Student: The target is an HU domain-containing protein from a Bacteroidales bacterium. Its largely helical site mixes oily side chains with charged groups and exposed backbone. How does a binder cover the greasy parts while satisfying the polar ones?

The target sequence is: MIILLKNIVIMAIKFFKQKRKIVINSVVFEKYLPIMQHETEVGFEEMAQMIEKNSTMSRGDILGVLAELETASIFMLENGHTVRLGLLGAFYPTIEVKSADSPEKVTRKLIKRFKILFKPSKYLKTRFKNVEFVLGDNKVKEVNYKKK

The starting design, an 85-residue minibinder, is: SEELDRKFEQLDRELDEVIAEIAEEVTPARRHRLMDLVNQYGAALLDSLHESYASGSMSEEGKKLFRQRAKKFPESFQVLKEAYQ

This is the structural model for those sequences.
């Protein structure tokens, strides 16, 4: 019973086999690699339902907090602030830039785009080390690359 | 948890203080501090949701506190937005 229950609750990320052709000096080499199966996206509505089912909190209160955090996080990022989301990690605003030959030439024109990076927390990285993987099926998927 | 409740108590005090200061005069330092406190409050709300999920329940007292905290957050954020125009 305990062993059966543990087998039922074991969660693993599925992967499958992908064949990749590599050409070196006009010689074709065939390599094989694992490709992760991506599950469907989970949004705030689904997250709120999960939290509601596992607690006595109302779905409305949960969705309200999530929406307010989203709005506040966007505001903070737009104003150049790092946004730390507890045990998940932090969003860091940054810029992609060109360089100049002298300090006098450093202007707004050197800024190409505004970017946001996510850095997982130490806690989250530690949890990721325990992720399990399982082969979904034994079939090999071949990928054909488009040539430019 | 008692640790998380202490964190909220600290944040409530600091938020009330900086909001009162901003009501007298908006300065860059006061805006920065309010921004940091609002960020910390949001993170604490996420921790509260995580604890509720992990424990599988919340007392009636805990639900009341959560609703109070969930109201304090947008109120504090509104003051922050007004401080930036």
């Amino acid at each position: 019973m305990i062993i059966l229950l543990k087998n039922i609750v074991i969660m693993a990320i599925k992967f499958f086999k992908q064949k990749r052709k590599i050409v070196i000096n006009s010689v074709v080499f065939e390599k094989y690699l694992p490709i992760m199966q991506h599950e469907t996206e989970v949004g705030f509505e689904e997250m709120a339902q999960m939290i509601e089912k596992n607690s006595t909190m109302s779905r409305g209160d949960i969705l309200g907090v999530l929406a307010e955090l989203e709005t506040a996080s966007i505001f903070m990022l737009e104003n150049g602030h790092t946004v730390r989301l507890g045990l998940l990690g932090a969003f860091y605003p940054t810029i992609e830039v060109k360089s100049a030959d002298s300090p006098e030439k450093v202007t707004r024109k050197l800024i190409k785009r505004f970017k946001i990076l996510f850095k997982p927390s130490k806690y989250l990285k530690t949890r990721f080390k325990n992720v399990e993987f399982v082969l979904g099926d034994n079939k090999v998927k071949e990928v054909n690359y488009k040539k430019k | 948890s008692e640790e998380l409740d202490r964190k909220f108590e600290q944040l409530d005090r600091e938020l009330d203080e900086v909001i009162a200061e901003i009501a007298e005069e908006v300065t860059p330092a006061r805006r920065h501090r309010l921004m940091d406190l609002v960020n910390q409050y949001g993170a604490a709300l996420l921790d509260s949701l995580h604890e509720s999920y992990a424990s599988g329940s919340m007392s009636e007292e805990g639900k009341k506190l959560f609703r109070q905290r969930a109201k304090k957050f947008p109120e504090s954020f509104q003051v922050l937005k007004e401080a930036y125009q």

Tutor: We can weigh that edit by edit, comparing each binder variant with the parent, meaning the best design so far. Every structure and effect on binding here is computed, and none is measured.

Student: How does L49→R fare against the starting design?

Tutor: It is predicted to fare far worse. Binder L49, in helix 2, rests against target M57 and I62, and with arginine no reliable pose emerges. Burying a charge among those oily side chains is probably too costly.

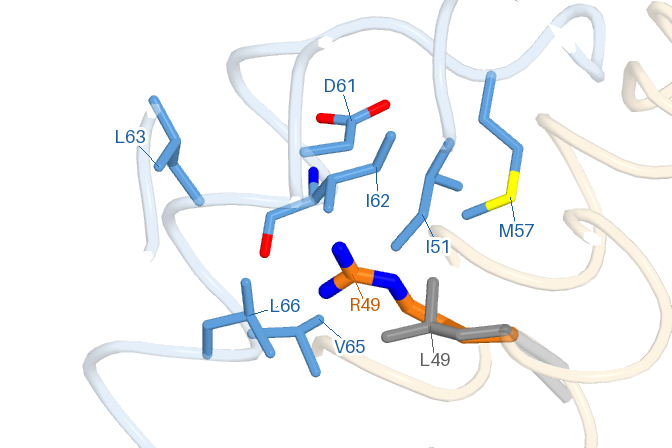
L49→R is overlaid on the parent's pose near target M57 and I62, with the old side chain gray, the new one orange and target residues blue. Here and below, any dashes link polar atoms that lie close in one sampled model; the description keeps to bonds found in a majority of the models.

Student: Is A70→H expected to bind more or less avidly than the parent?

Tutor: Much less avidly, by prediction. Binder A70, in helix 3, only grazes target V65, and the histidine variant cannot be placed with confidence. There may be no room for a ring.

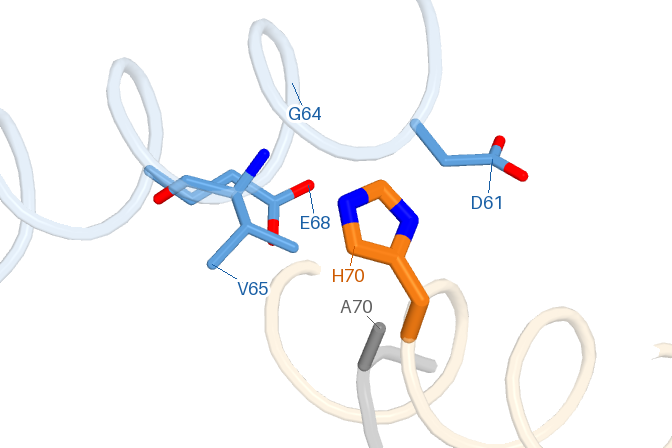
A70→H is shown with target D61, G64, V65 and E68.

Student: Is L45→F/K63→L predicted to bind less well than the parent?

Tutor: Yes, weaker binding is predicted. Binder L45 in helix 2 meets target V65, while binder K63 in helix 3 hydrogen-bonds to target T56. The variant's pose is uncertain. Phenylalanine adds bulk and leucine's side chain cannot hydrogen-bond, so either could be responsible.

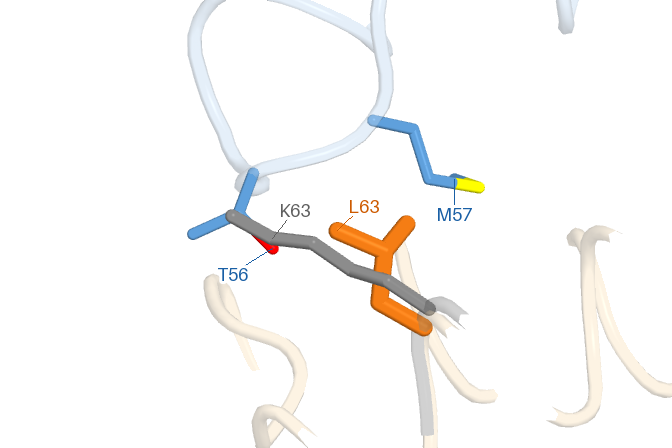
K63→L is shown with target T56 and M57.

Student: Is M58→S/K81→F a better binder in the predictions?

Tutor: No, it is modelled as a far poorer one, with no dependable pose. The parent's loop residue M58 lies against target M57, and its K81, in helix 3, against target F75. Serine offers less oily surface and phenylalanine replaces a flexible chain with a ring, but their effects cannot be separated.

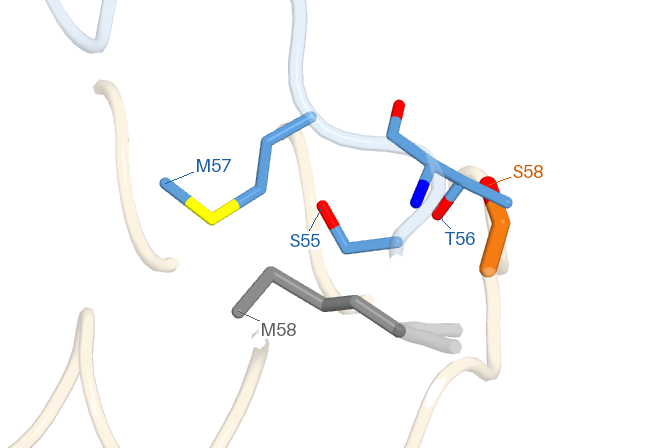
M58→S is overlaid on the parent's pose beside target S55, T56 and M57.

Student: If S52→A were built, would it beat the parent?

Tutor: Most likely, and by a large predicted margin. Binder S52, in helix 2, hydrogen-bonds to target S55 and touches target M57. Alanine keeps only the methionine contact. Perhaps that hydrogen bond does not repay stripping water from the hydroxyl, and alanine also favors a helix. This variant becomes the parent.

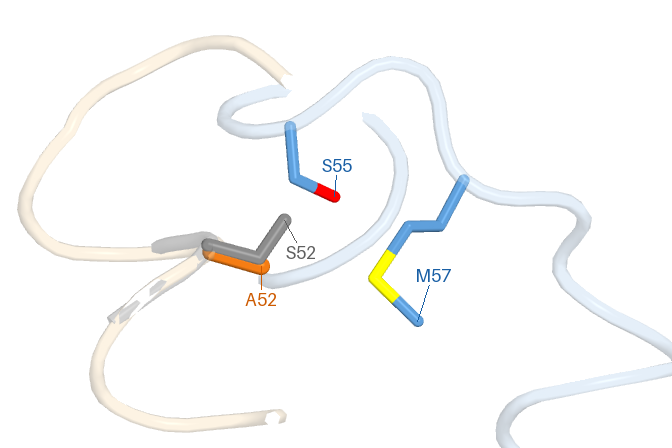
S52→A is shown with target S55 and M57.

Student: How does M58→L/F77→N compare with this new parent?

Tutor: It is computed to bind far more weakly. Binder M58 touches target M57, and binder F77, in helix 3, nestles against target T71, A72 and F75. No convincing complex is found for the variant. A small polar amide seems a poor substitute for that ring, though the loop edit may contribute.

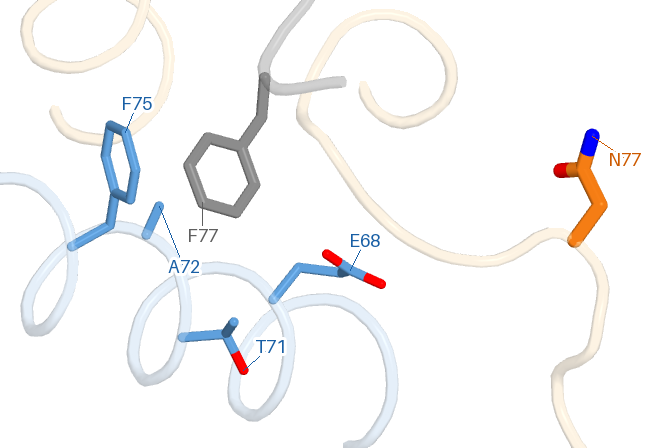
F77→N is overlaid on the parent's pose near target T71, A72 and F75.

Student: How does V38→M fare?

Tutor: Worse, in the prediction. Either side chain at this helix 2 position reaches target M76, but binder N39 loses its own contact with that residue. The longer chain may crowd its neighbor.

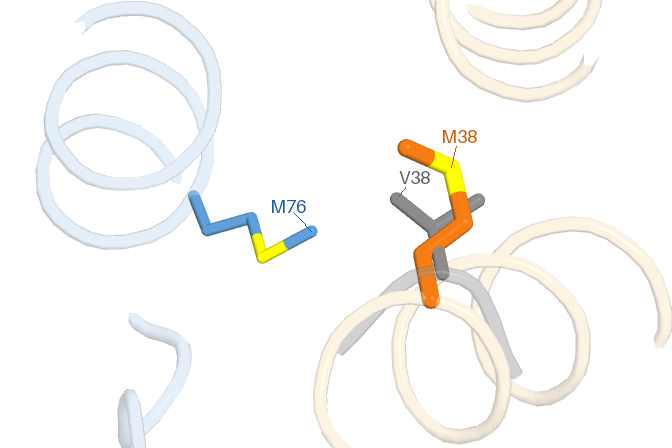
V38→M is shown with target M76.

Student: Should we expect N39→I to bind more or less avidly?

Tutor: Less avidly is the expectation. Binder N39, in helix 2, touches target M76 and hydrogen-bonds to the backbone of target T82. Isoleucine preserves the packing but cannot supply that bond, which plausibly explains the decline.

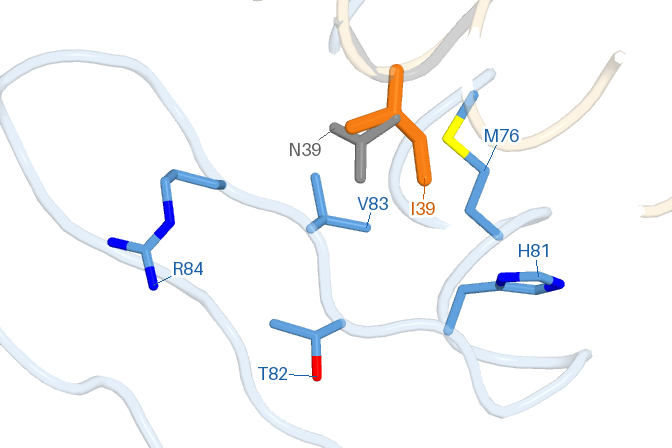
N39→I is shown with target M76, T82 and R84.

Student: Is F73→M expected to bind less well?

Tutor: Yes, much weaker binding is expected. Binder F73, in helix 3, presses against target E68, L69 and A72, whereas methionine only brushes them. Being oily is apparently insufficient without the ring's broad shape.

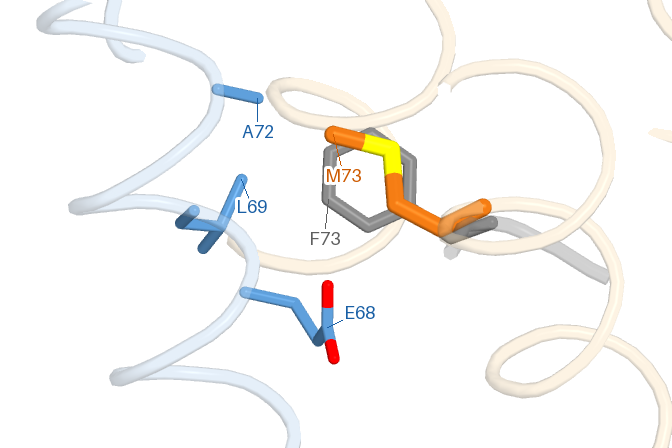
F73→M is shown with target E68, L69 and A72.

Student: Is F77→K predicted to be a better binder?

Tutor: No, a far poorer one is predicted, and its placement is unresolved. This time the binder's ring against target T71, A72 and F75 is the only thing replaced. That suggests this patch needs a large nonpolar partner, consistent with the asparagine variant.

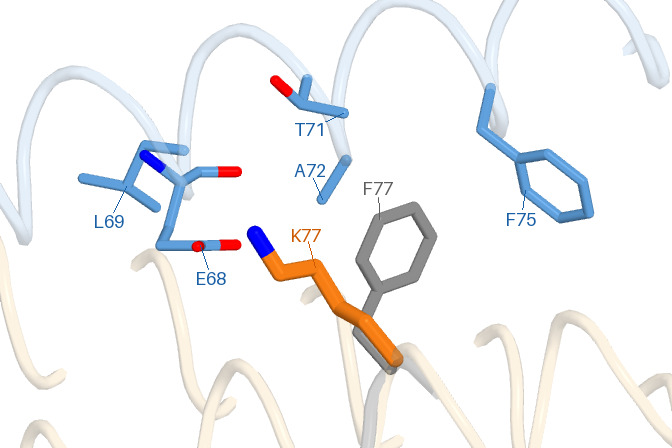
F77→K is overlaid on the parent's pose near target T71, A72 and F75.

Student: Would P74→A beat the parent if built?

Tutor: Most likely, according to the prediction. Both residues touch target E68, and binder K63 loses a hydrogen bond to target T56, so the contacts do not explain the gain. Alanine may steady helix 3 by supplying the backbone NH that proline lacks. The edit is carried forward alongside S52→A.

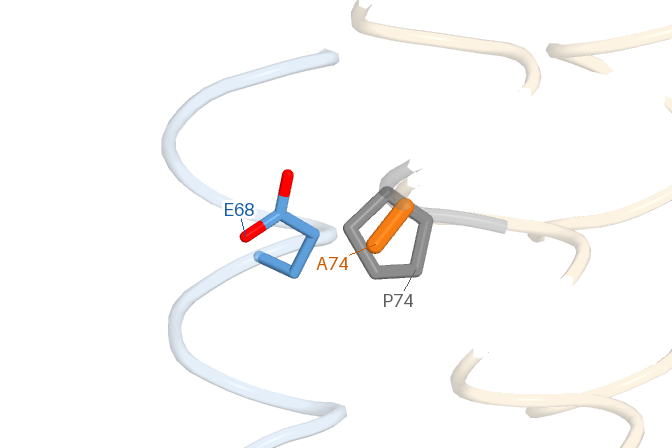
P74→A is shown with target E68.

Student: How does Y53→T/F73→I compare with that parent?

Tutor: Its modelled binding is far weaker, without a trustworthy pose. Binder Y53, in helix 2, covers target M50, I51 and N54, while binder F73 covers target E68, L69 and A72. Both rings give way to smaller, branched side chains that probably cannot fill the same space.

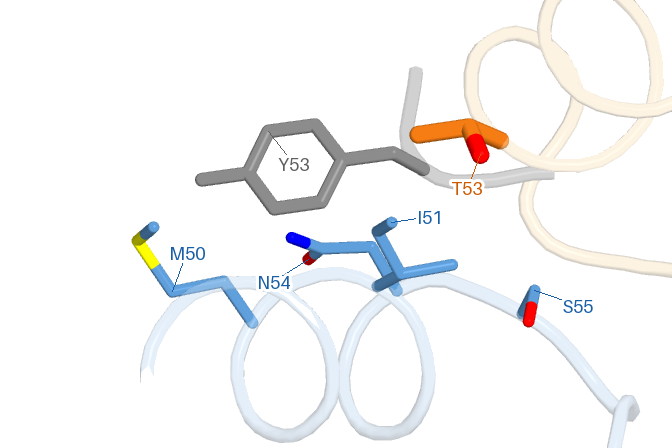
Y53→T is shown with target M50, I51, N54 and S55.

Student: And how does V38→Y fare?

Tutor: Far worse, by prediction. Binder V38 sits against target M76, and with tyrosine no clear arrangement emerges. Together with the methionine variant, this suggests limited room here.

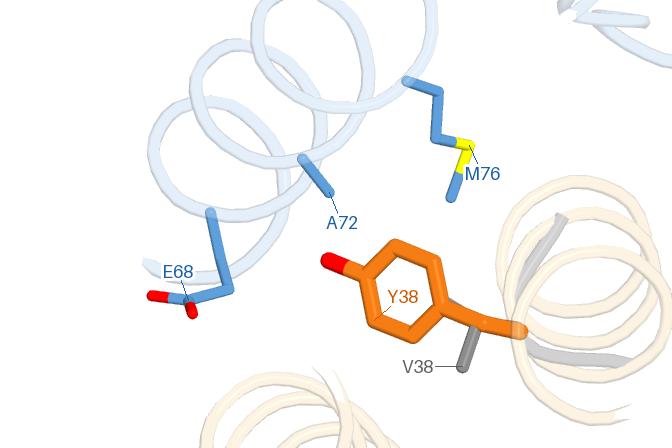
V38→Y is overlaid on the parent's pose near target E68, A72 and M76.

Student: Is Y53→A modelled to bind more or less avidly?

Tutor: Much less avidly, as modelled. The binder's packing against target M50, I51 and N54 dwindles to glancing contact with target N54 and S55. Binder N39 gains a hydrogen bond to the backbone of target T82, apparently too little to compensate for the ring.

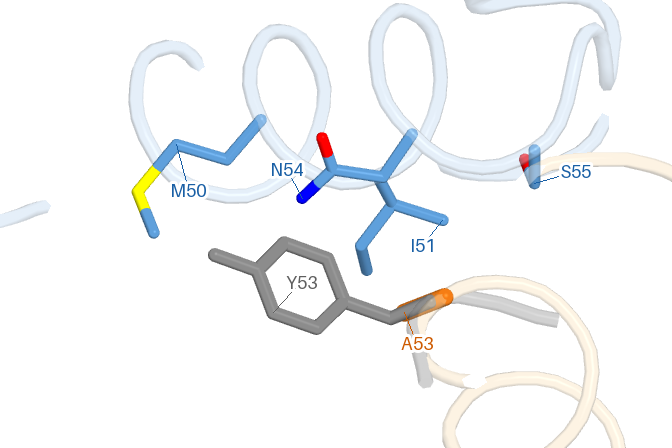
Y53→A is shown with target M50, I51, N54 and S55.

Student: Would Y53→A/M58→S be expected to bind less well than the parent?

Tutor: Yes, far weaker binding is predicted. The same contact changes recur. In addition, binder M58 touches target M57 and uses its backbone to hydrogen-bond with target S55 and T56, whereas serine scarcely reaches T56. Since Y53→A alone is so damaging, the serine's share is unclear.

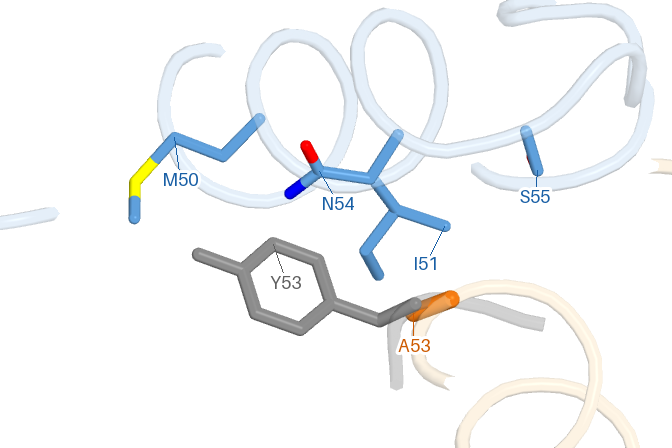
Y53→A, from the paired variant, is shown with target M50, I51, N54 and S55.

Student: Is L46→E/R67→H expected to be the better binder?

Tutor: No, it is expected to be far poorer, and no firm pose is found. Binder L46, in helix 2, lies against target L69 and L85, while binder R67, in helix 3, forms a salt bridge with target D61. Glutamate would put charge among leucines, and the shorter, mostly neutral histidine would struggle to keep the bridge. Either could matter.

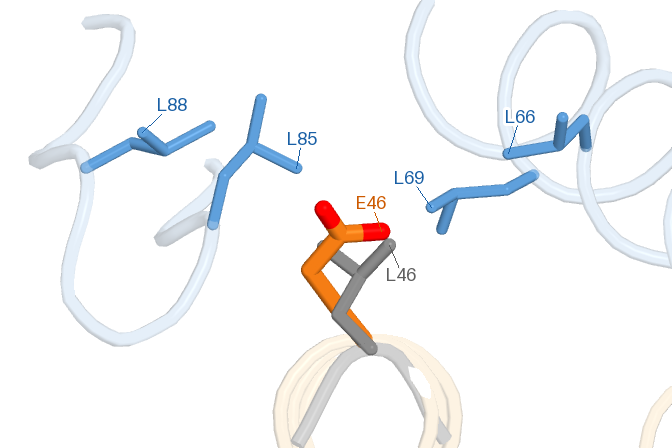
L46→E is shown with target L66, L69, L85 and L88.

Student: Assuming A43→S/A54→E were built, would it beat the parent?

Tutor: Most likely yes, the prediction says. In helix 2, binder A43 merely skims target R84 and G86, and binder A54 has no steady partner. Serine now hydrogen-bonds to the backbone of target G86, and glutamate forms a salt bridge with target R127. Binder H50 also gains contact with target L87, while binder G56 and M58 lose backbone bonds to target N54 and S55. The new polar pairings plausibly help, but neither edit can take sole credit. Both join the parent.

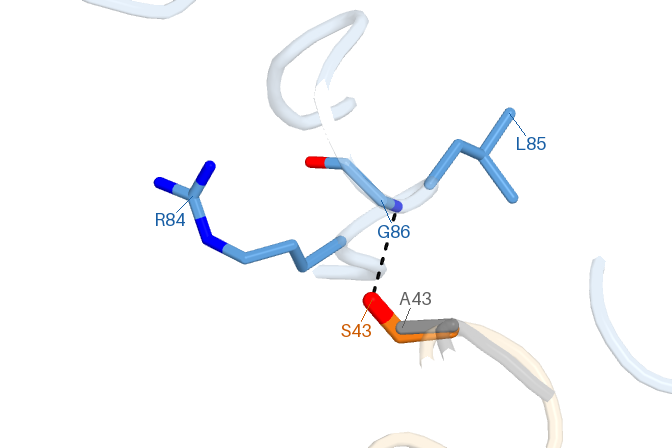
A43→S is shown with target R84, L85 and G86.

Student: How does Y53→F compare with the updated parent?

Tutor: It is predicted to bind about equally. Phenylalanine covers target M50, I51 and N54 as tyrosine does, suggesting that the ring matters more than the hydroxyl. The parent keeps tyrosine.

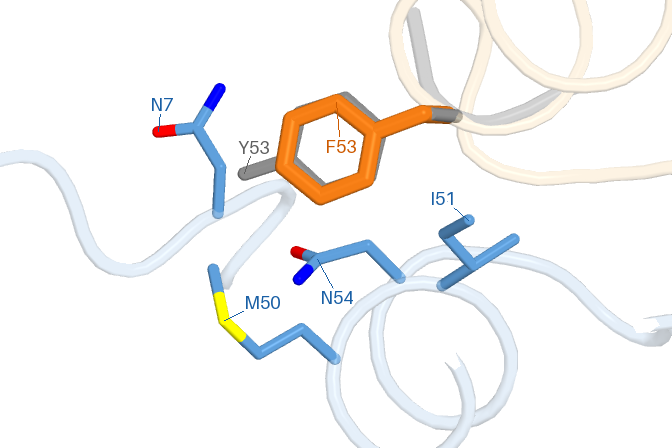
Y53→F is shown with target M50, I51 and N54.

Student: How does K63→R fare?

Tutor: About the same, by prediction. Both side chains hydrogen-bond to the backbone of target T56. Arginine trades lysine's packing on that threonine for another hydrogen bond, seemingly an even exchange, and lysine stays.

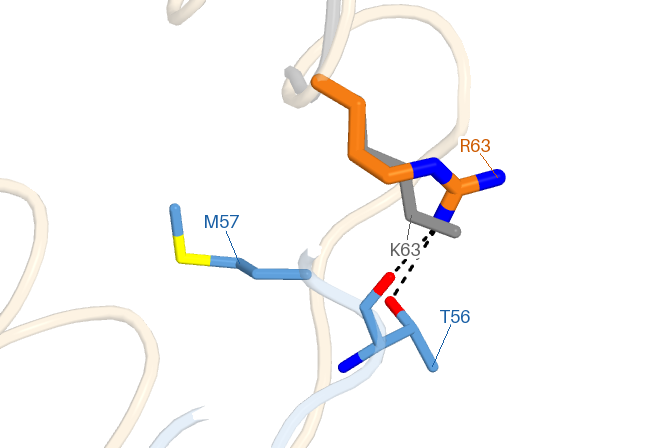
K63→R is shown with target T56 and M57.

Student: Which design ranks best overall?

Tutor: The one carrying A43→S/S52→A/A54→E/P74→A. It is predicted to bind far better than the start, with a confidently modelled interface.

Its sequence is: SEELDRKFEQLDRELDEVIAEIAEEVTPARRHRLMDLVNQYGSALLDSLHEAYESGSMSEEGKKLFRQRAKKFAESFQVLKEAYQ

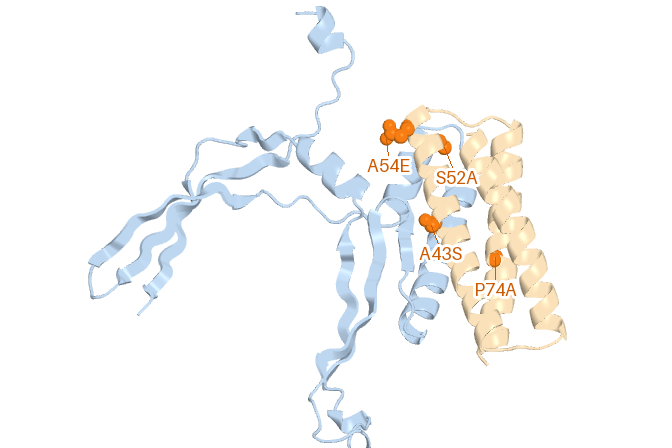
The final complex shows the target in pale blue and the binder in pale orange, with side chains that differ from the start as orange spheres.

Student: So what does this target want from a binder?

Tutor: The predictions favor a well-fitted nonpolar face across helices 2 and 3. Single edits support binder L49 against target M57 and I62, and aromatic rings at binder positions 53, 73 and 77, against the target's M50, L69 and F75 regions respectively. Binder L45, L46 and M58 extend that face, though they are only edited in pairs.

Around it, they favor polar groups with specific partners: binder N39 and S43 reaching the target backbone at R84 and G86, lysine or arginine at binder 63 beside target T56, and binder E54 and R67 opposite target R127 and D61. The evidence for binder S43, E54 and R67 also comes from paired edits.

They also favor alanine at binder 52, 70 and 74, and compact valine at 38. They disfavor charge in the oily patches, loss of the aromatic rings, and extra bulk at binder 38 or 70.